# Fitting a nanobody to a Rhizobium C39 peptidase domain

A tryptophan on a β-strand is the landmark of this site, which also includes small nonpolar residues and loops rich in arginine and lysine. The target is a cysteine peptidase family C39 domain-containing protein from Rhizobium, possibly just one domain of it.

Target sequence: MRFTHIAQSSPTGCGAACLAMIASRTLDEAASALFGGAKPQDQRTQWSHMRRGLEKLGIECRGRPKRVSSWDSIEGVALVAVSRVGENWHWVLFDAFDGLIYDPMKRSPTLQKRSRRKLVSFLSLRIAR

Starting nanobody: QVQLVESGGGSVQAGGSLRLSCAASGSSISDYFVAWFRQAPGKGREGVAVIPGKTYYADAVKGRFTISQDNAKNTLYLQMNSLKPEDTAMYYCAAGVGPFPLSSIFSSSSWDYWGQGTQVTVSS

All structures and binding changes here come from computer predictions, with nothing measured at the bench. Numbering is sequential along each chain, rather than by an antibody scheme.

At the start, the binder's CDR1 (Asp31, Tyr32, Phe33) lies against target Lys66, Arg67 and Val120. In CDR3, Val97 touches target Trp47, Pro65 and Lys66, and Pro99 rests on that landmark, Trp89. Edits are always in the binder, and each design is compared with its parent, the best design so far.

## 1. Pro99Glu

Given Pro99Glu, the variant is expected to fall far short of the parent in binding. The CDR3 proline sits against target Trp89, whereas the glutamate version has no reliable docked position. A charged group is probably a poor substitute for a nonpolar ring beside an indole.

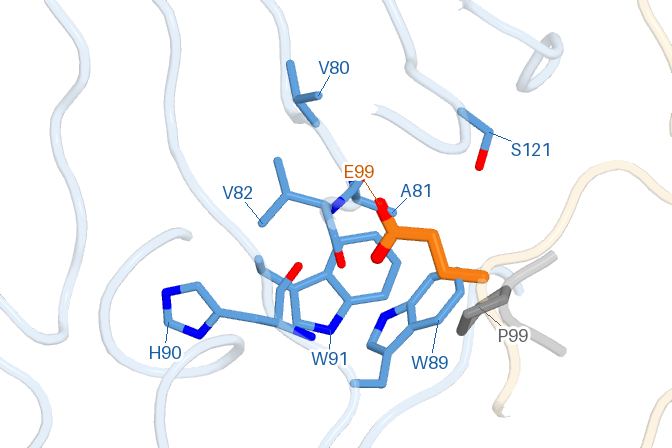
Pro99Glu overlaid on the parent's pose near target Ala81, Trp89 and Trp91, with the old side chain gray, the new one orange and target residues blue. Each close-up shows one of several predicted models, with close polar atoms joined by dashes; the text counts only contacts that most of the models share.

## 2. Gly98Arg

With Gly98Arg, the binder may well bind much less avidly. This CDR3 glycine only grazes target Trp47 and Val120, yet with arginine the model cannot settle on a complex. The position may lack room for a side chain, or need glycine's backbone freedom.

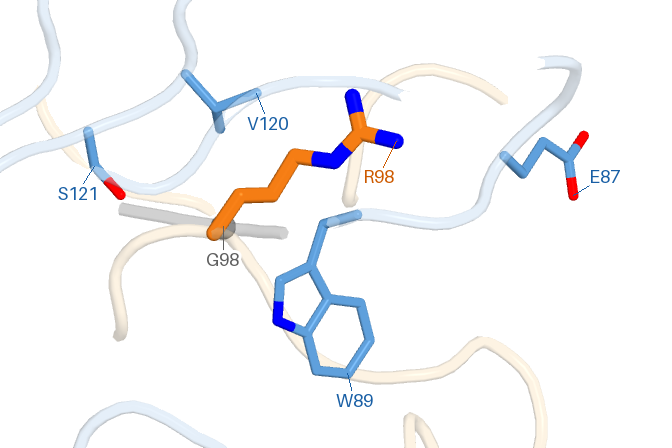
Gly98Arg with target Glu87, Trp89, Val120 and Ser121.

## 3. Pro101Arg

Pro101Arg in CDR3, compared with the parent, produces much tighter predicted binding. Proline makes no consistent contact, but arginine reaches target Glu87 and Trp89. Its long, flat-tipped side chain suits an aromatic ring with an acid nearby, apparently outweighing the like charge of target Arg44.

Elsewhere, binder Pro99 gains target Val120, framework Gln1 hydrogen-bonds to Arg64, and Val97 leaves Trp47. This design becomes the parent.

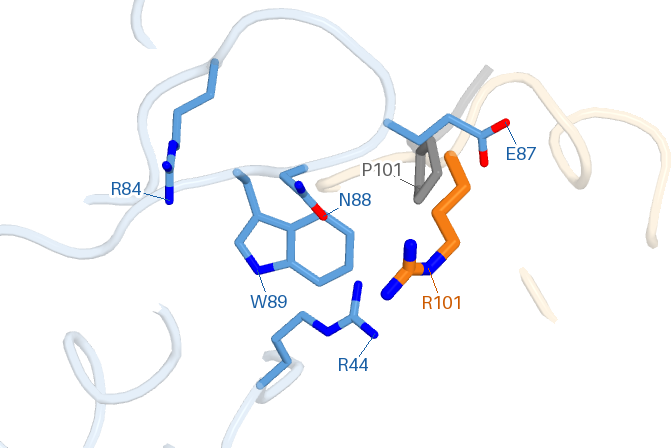
Pro101Arg with target Arg44, Glu87 and Trp89.

## 4. Tyr32Asp and Tyr113Phe

In silico, affinity with Tyr32Asp and Tyr113Phe declines sharply. In the parent, Tyr32 of CDR1 makes a backbone hydrogen bond to target Arg67, and Tyr113 of CDR3 just brushes Arg64. The variant cannot be placed with confidence, and the two edits' effects cannot be separated.

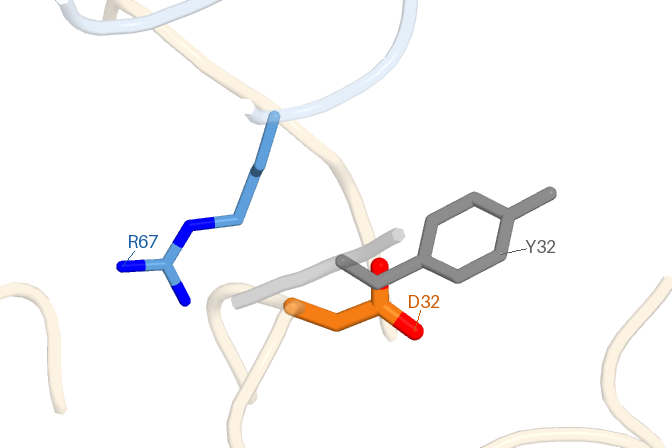
Tyr32Asp with target Arg67.

## 5. Gly53Leu

Given Gly53Leu, binding is expected to be weaker than the parent's. The CDR2 glycine has no steady partner, and leucine only skims target Lys118 and Leu119. Meanwhile, binder Pro99 loses Val120, Arg101 loses Glu87, and Gln1 loses its hydrogen bond to Arg64. The added bulk seems to disturb more than it contributes.

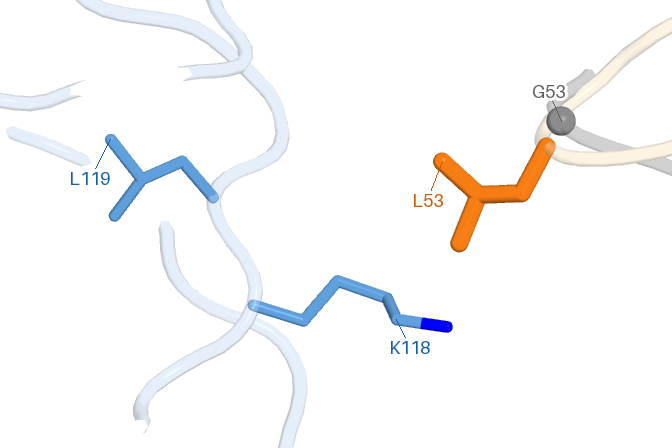
Gly53Leu with target Lys118 and Leu119.

## 6. Val97Glu

With Val97Glu, the binder is predicted to hold the target far less avidly. Valine nestles against target Pro65 and Lys66 while its backbone hydrogen-bonds to Ser121. Glutamate leaves no credible pose. Despite the basic residues nearby, this spot appears to suit a compact nonpolar group.

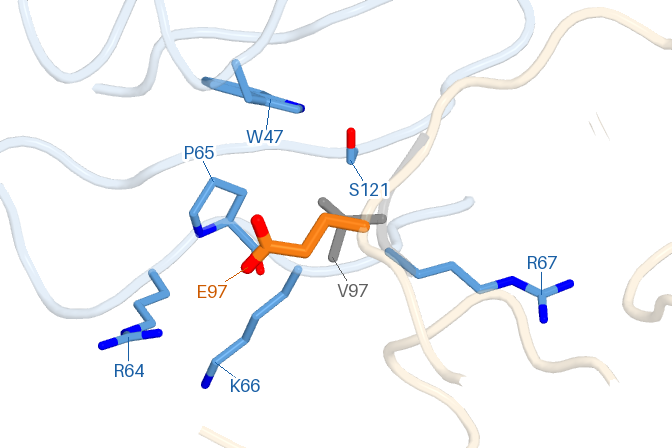
Val97Glu overlaid on the parent's pose, with target Pro65, Lys66 and Ser121.

## 7. Arg101Leu

Arg101Leu produces much looser modelled binding. Leucine keeps target Trp89 but exchanges Glu87 for Arg44 and Gln46. The interface shifts too: binder Gly98 gains a backbone hydrogen bond to Trp47, while Asp31 loses its backbone bond with Arg67 and Gln1 leaves Arg64. Removing the like-charge pairing evidently does not pay for what arginine provides.

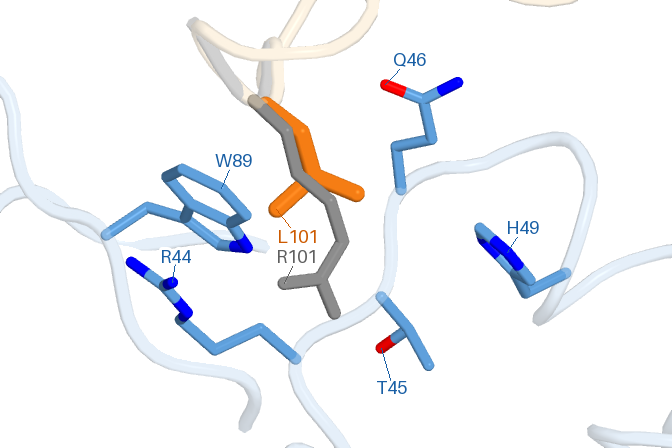
Arg101Leu, with the parent overlaid on the new pose near target Arg44, Gln46 and Trp89.

## 8. Gly53Leu and Ser107Asp

The computed affinity of the Gly53Leu and Ser107Asp variant drops steeply. Leucine now leans on target Lys118, while CDR3 position 107 has no lasting contact as either residue. As in design 5, binder Pro99 loses Val120 and Arg101 loses Glu87, though Pro99 picks up Trp91. The contacts do not explain the larger fall.

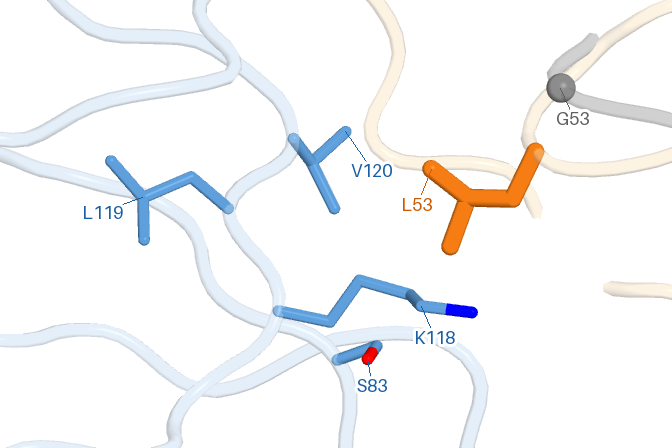
Gly53Leu with target Lys118, Leu119 and Val120.

## 9. Pro99Leu

Given Pro99Leu, the variant should bind far more weakly, by prediction. Leucine retains proline's target partners Ala81, Trp89 and Val120, and adds Trp47, Trp91 and a backbone hydrogen bond to Gln46. However, binder Gln1 leaves Arg64 and Ser103 loses its hydrogen bond to Glu87. Since both glutamate and leucine do poorly, proline's size or rigidity probably matters beyond its being nonpolar.

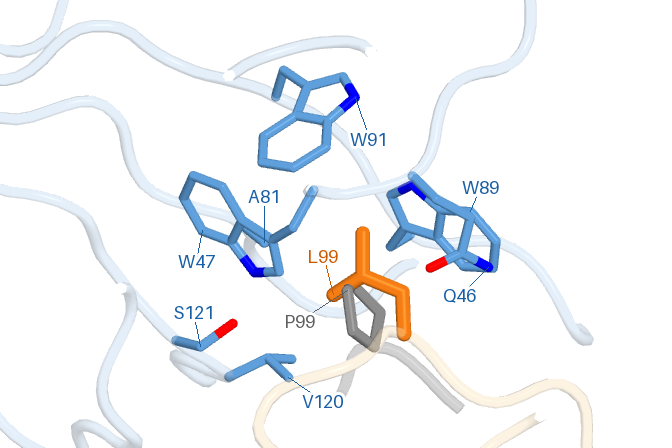
Pro99Leu with target Trp47, Ala81, Trp89, Trp91 and Val120.

## 10. Lys54Arg and Arg101Thr

With Lys54Arg and Arg101Thr, the binder may well bind much less tightly. CDR2 position 54 has no regular target contact before or after. Threonine still touches target Glu87 but no longer reaches Trp89. That makes position 101 the likelier cause, though neither edit is tested alone.

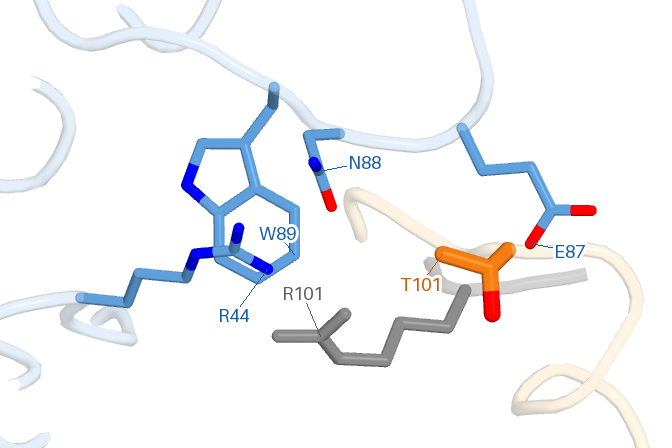
Arg101Thr with target Arg44, Glu87 and Trp89.

## 11. Phe33Leu and Pro99Lys

Phe33Leu and Pro99Lys together give far looser predicted binding. The parent's Phe33 covers target Arg67 and Val120, and Pro99 fits against Ala81, Trp89 and Val120. No dependable complex emerges for the variant. Lysine fits the pattern of poor proline replacements, but losing the aromatic ring could also contribute.

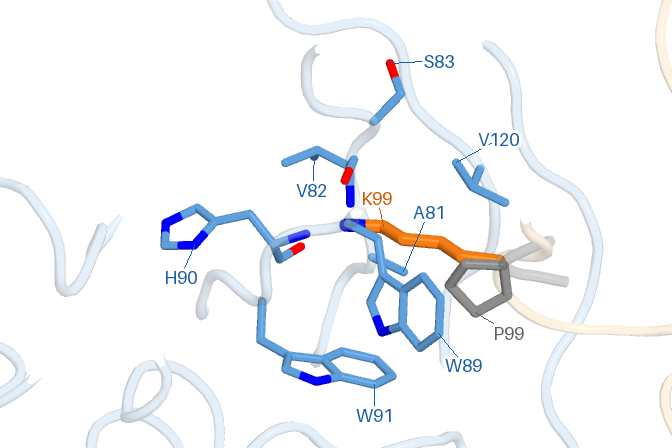
Pro99Lys overlaid on the parent's pose, with target Ala81, Trp89 and Val120.

## 12. Tyr32Val

In silico, the Tyr32Val variant's affinity declines relative to the parent. Valine preserves the backbone hydrogen bond to target Arg67, and binder Leu102 and Ser103 even gain backbone bonds to Glu87. The contacts therefore don't account for the loss; perhaps the tyrosine ring supports the shape of CDR1.

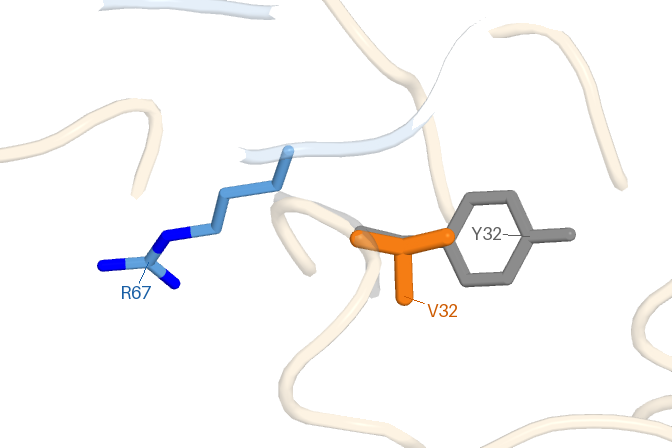
Tyr32Val with target Arg67.

## 13. Ser30Trp and Leu102Phe

Given Ser30Trp and Leu102Phe, binding is expected to fall well below the parent's. Ser30 in CDR1 and Leu102 in CDR3 only lightly touch target Arg67 and Glu87, respectively. With both enlarged, the docking becomes uncertain. Either ring might crowd the edge of the interface.

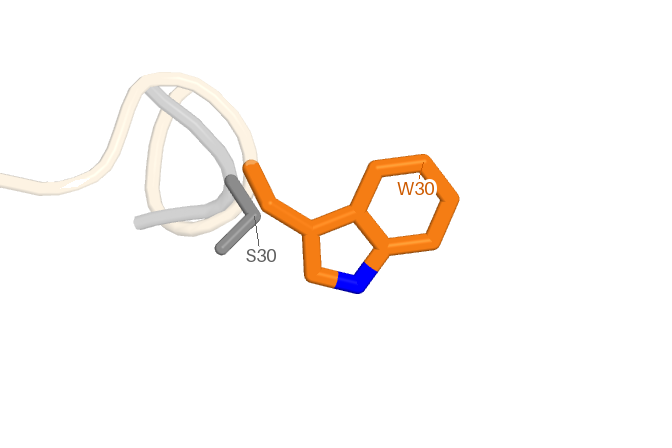
Ser30Trp overlaid on the parent's pose, with no target residue close enough to draw.

## 14. Pro52Tyr and Gly53Leu

With Pro52Tyr and Gly53Leu, the binder is predicted to bind much more avidly. Neither original CDR2 residue engages the target steadily, but both replacements close around target Val120, a natural partner for nonpolar surfaces. Binder Ser103 adds a backbone hydrogen bond to Glu87, while Arg101 loses Glu87 and Gln1 loses its hydrogen bond to Arg64.

Gly53Leu alone is unfavorable in design 5, so replacing Pro52 may help the leucine reach Val120. Pro52Tyr alone is untested. Both edits join Arg101 in the new parent.

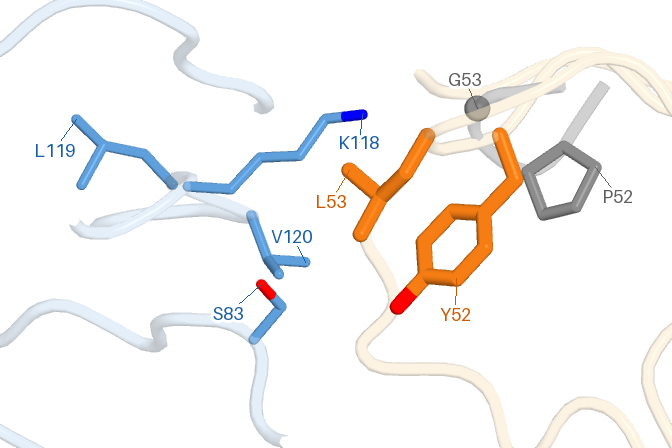
Pro52Tyr and Gly53Leu with target Lys118, Leu119 and Val120.

## 15. Tyr32Glu and Val97Met

Tyr32Glu and Val97Met, compared with the parent, produce much looser computed binding. Glutamate keeps the backbone bond to target Arg67 and adds a salt bridge to Arg64. Methionine retains Pro65 and Ser121 but loses Lys66, and binder Ser103 gives up a hydrogen bond to Glu87. Whichever edit is responsible, the new salt bridge does not compensate.

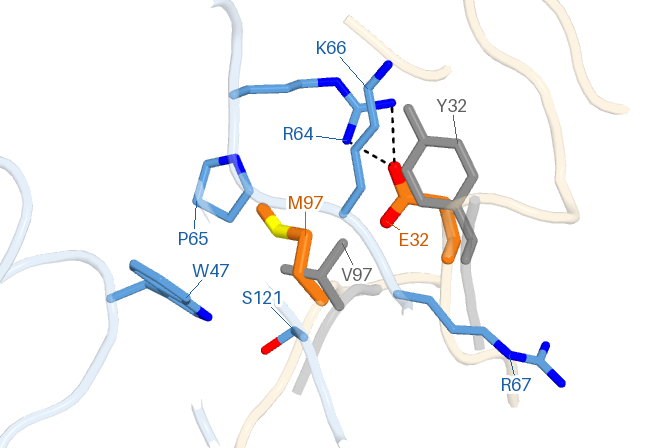
Tyr32Glu and Val97Met with target Arg64, Pro65, Lys66 and Arg67.

## 16. Tyr52Met and Leu102Arg

Modelled affinity falls markedly with Tyr52Met and Leu102Arg. Methionine leaves target Val120 and only brushes Arg67, and the unchanged Leu53 also comes off Val120. Arginine loses leucine's contact with Glu87 despite their opposite charges. This fits the idea that Tyr52 positions Leu53, although the second edit clouds the comparison.

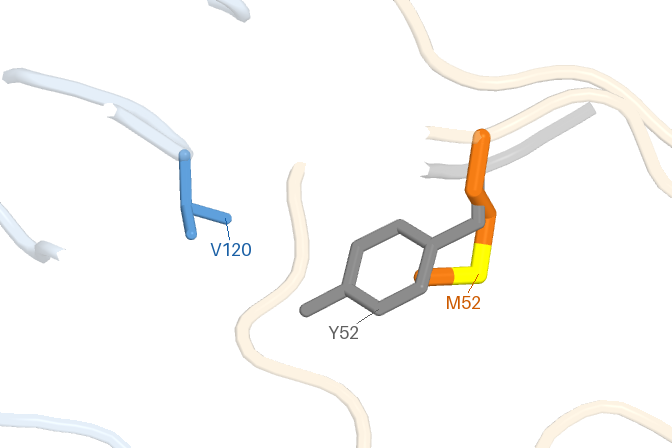
Tyr52Met with target Val120.

## 17. Leu53Tyr and Ser103Arg

Given Leu53Tyr and Ser103Arg, the variant is expected to trail the parent by a wide margin. Tyr53 keeps target Val120, adds Lys118 and hydrogen-bonds to the Leu119 backbone, but binder Tyr52 loses Val120. Arg103 trades serine's hydrogen bonds to Glu87 for a salt bridge. Either larger residue may spoil a close fit.

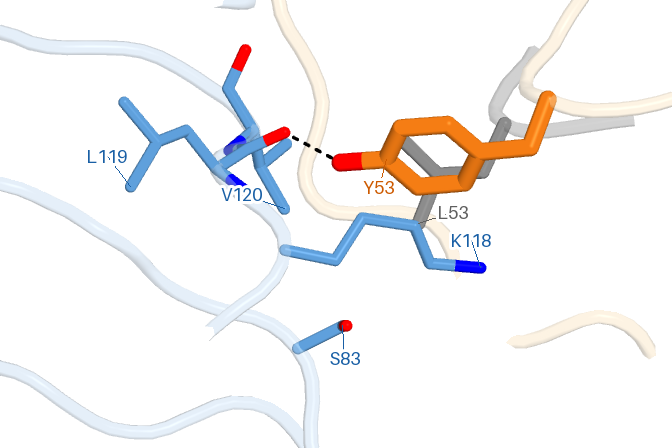
Leu53Tyr with target Lys118, Leu119 and Val120.

## 18. Gly98Val

With Gly98Val, the binder may well bind far less avidly. Glycine lightly touches target Trp47 and Ser121; valine makes only glancing contacts with Gln46, Trp47 and Trp89, and binder Arg101 comes off Trp89. Together with design 2, this suggests that a side chain here upsets CDR3, whether charged or nonpolar.

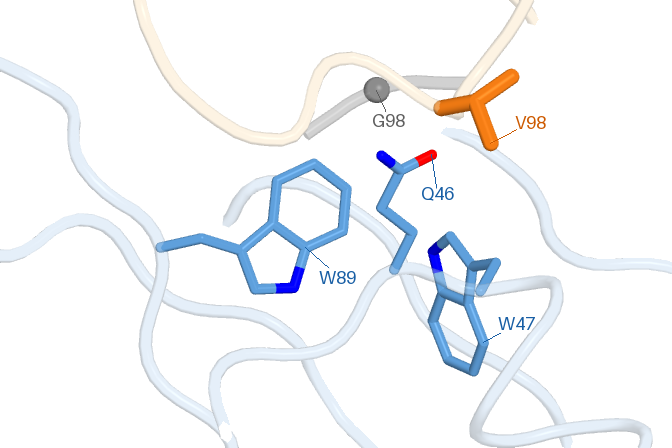
Gly98Val with target Gln46, Trp47 and Trp89.

## What this target wants

The best design overall is design 14, carrying Pro52Tyr, Gly53Leu and Pro101Arg. It has a confidently modelled interface and is predicted to bind far better than the starting nanobody.

Final sequence: QVQLVESGGGSVQAGGSLRLSCAASGSSISDYFVAWFRQAPGKGREGVAVIYLKTYYADAVKGRFTISQDNAKNTLYLQMNSLKPEDTAMYYCAAGVGPFRLSSIFSSSSWDYWGQGTQVTVSS

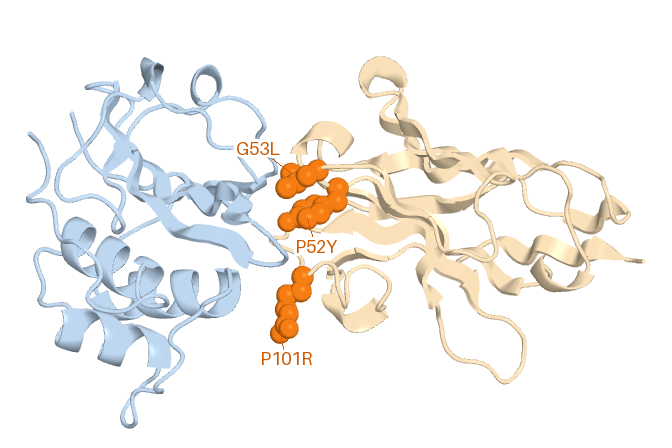
The final complex, with the target pale blue, the binder pale orange and the side chains that differ from the start as orange spheres.

The predictions favor covering two nonpolar features. Target Trp89 takes the binder's compact Pro99 and long Arg101, while target Val120 takes Phe33 and the aromatic-aliphatic pair Tyr52 and Leu53. Around these, binder Asp31 and Tyr32 make backbone hydrogen bonds with target Arg67, a small Val97 fits against Pro65 and Lys66, and Ser103 hydrogen-bonds to Glu87.

They also favor keeping glycine at binder position 98 and tyrosine at 32. The things to avoid are acidic side chains at 97 or 99, replacing Pro99 or Arg101, and adding Leu53 while Pro52 remains. Extra contacts and new salt bridges are poor guides here, since several designs gain them and are still predicted to bind more weakly.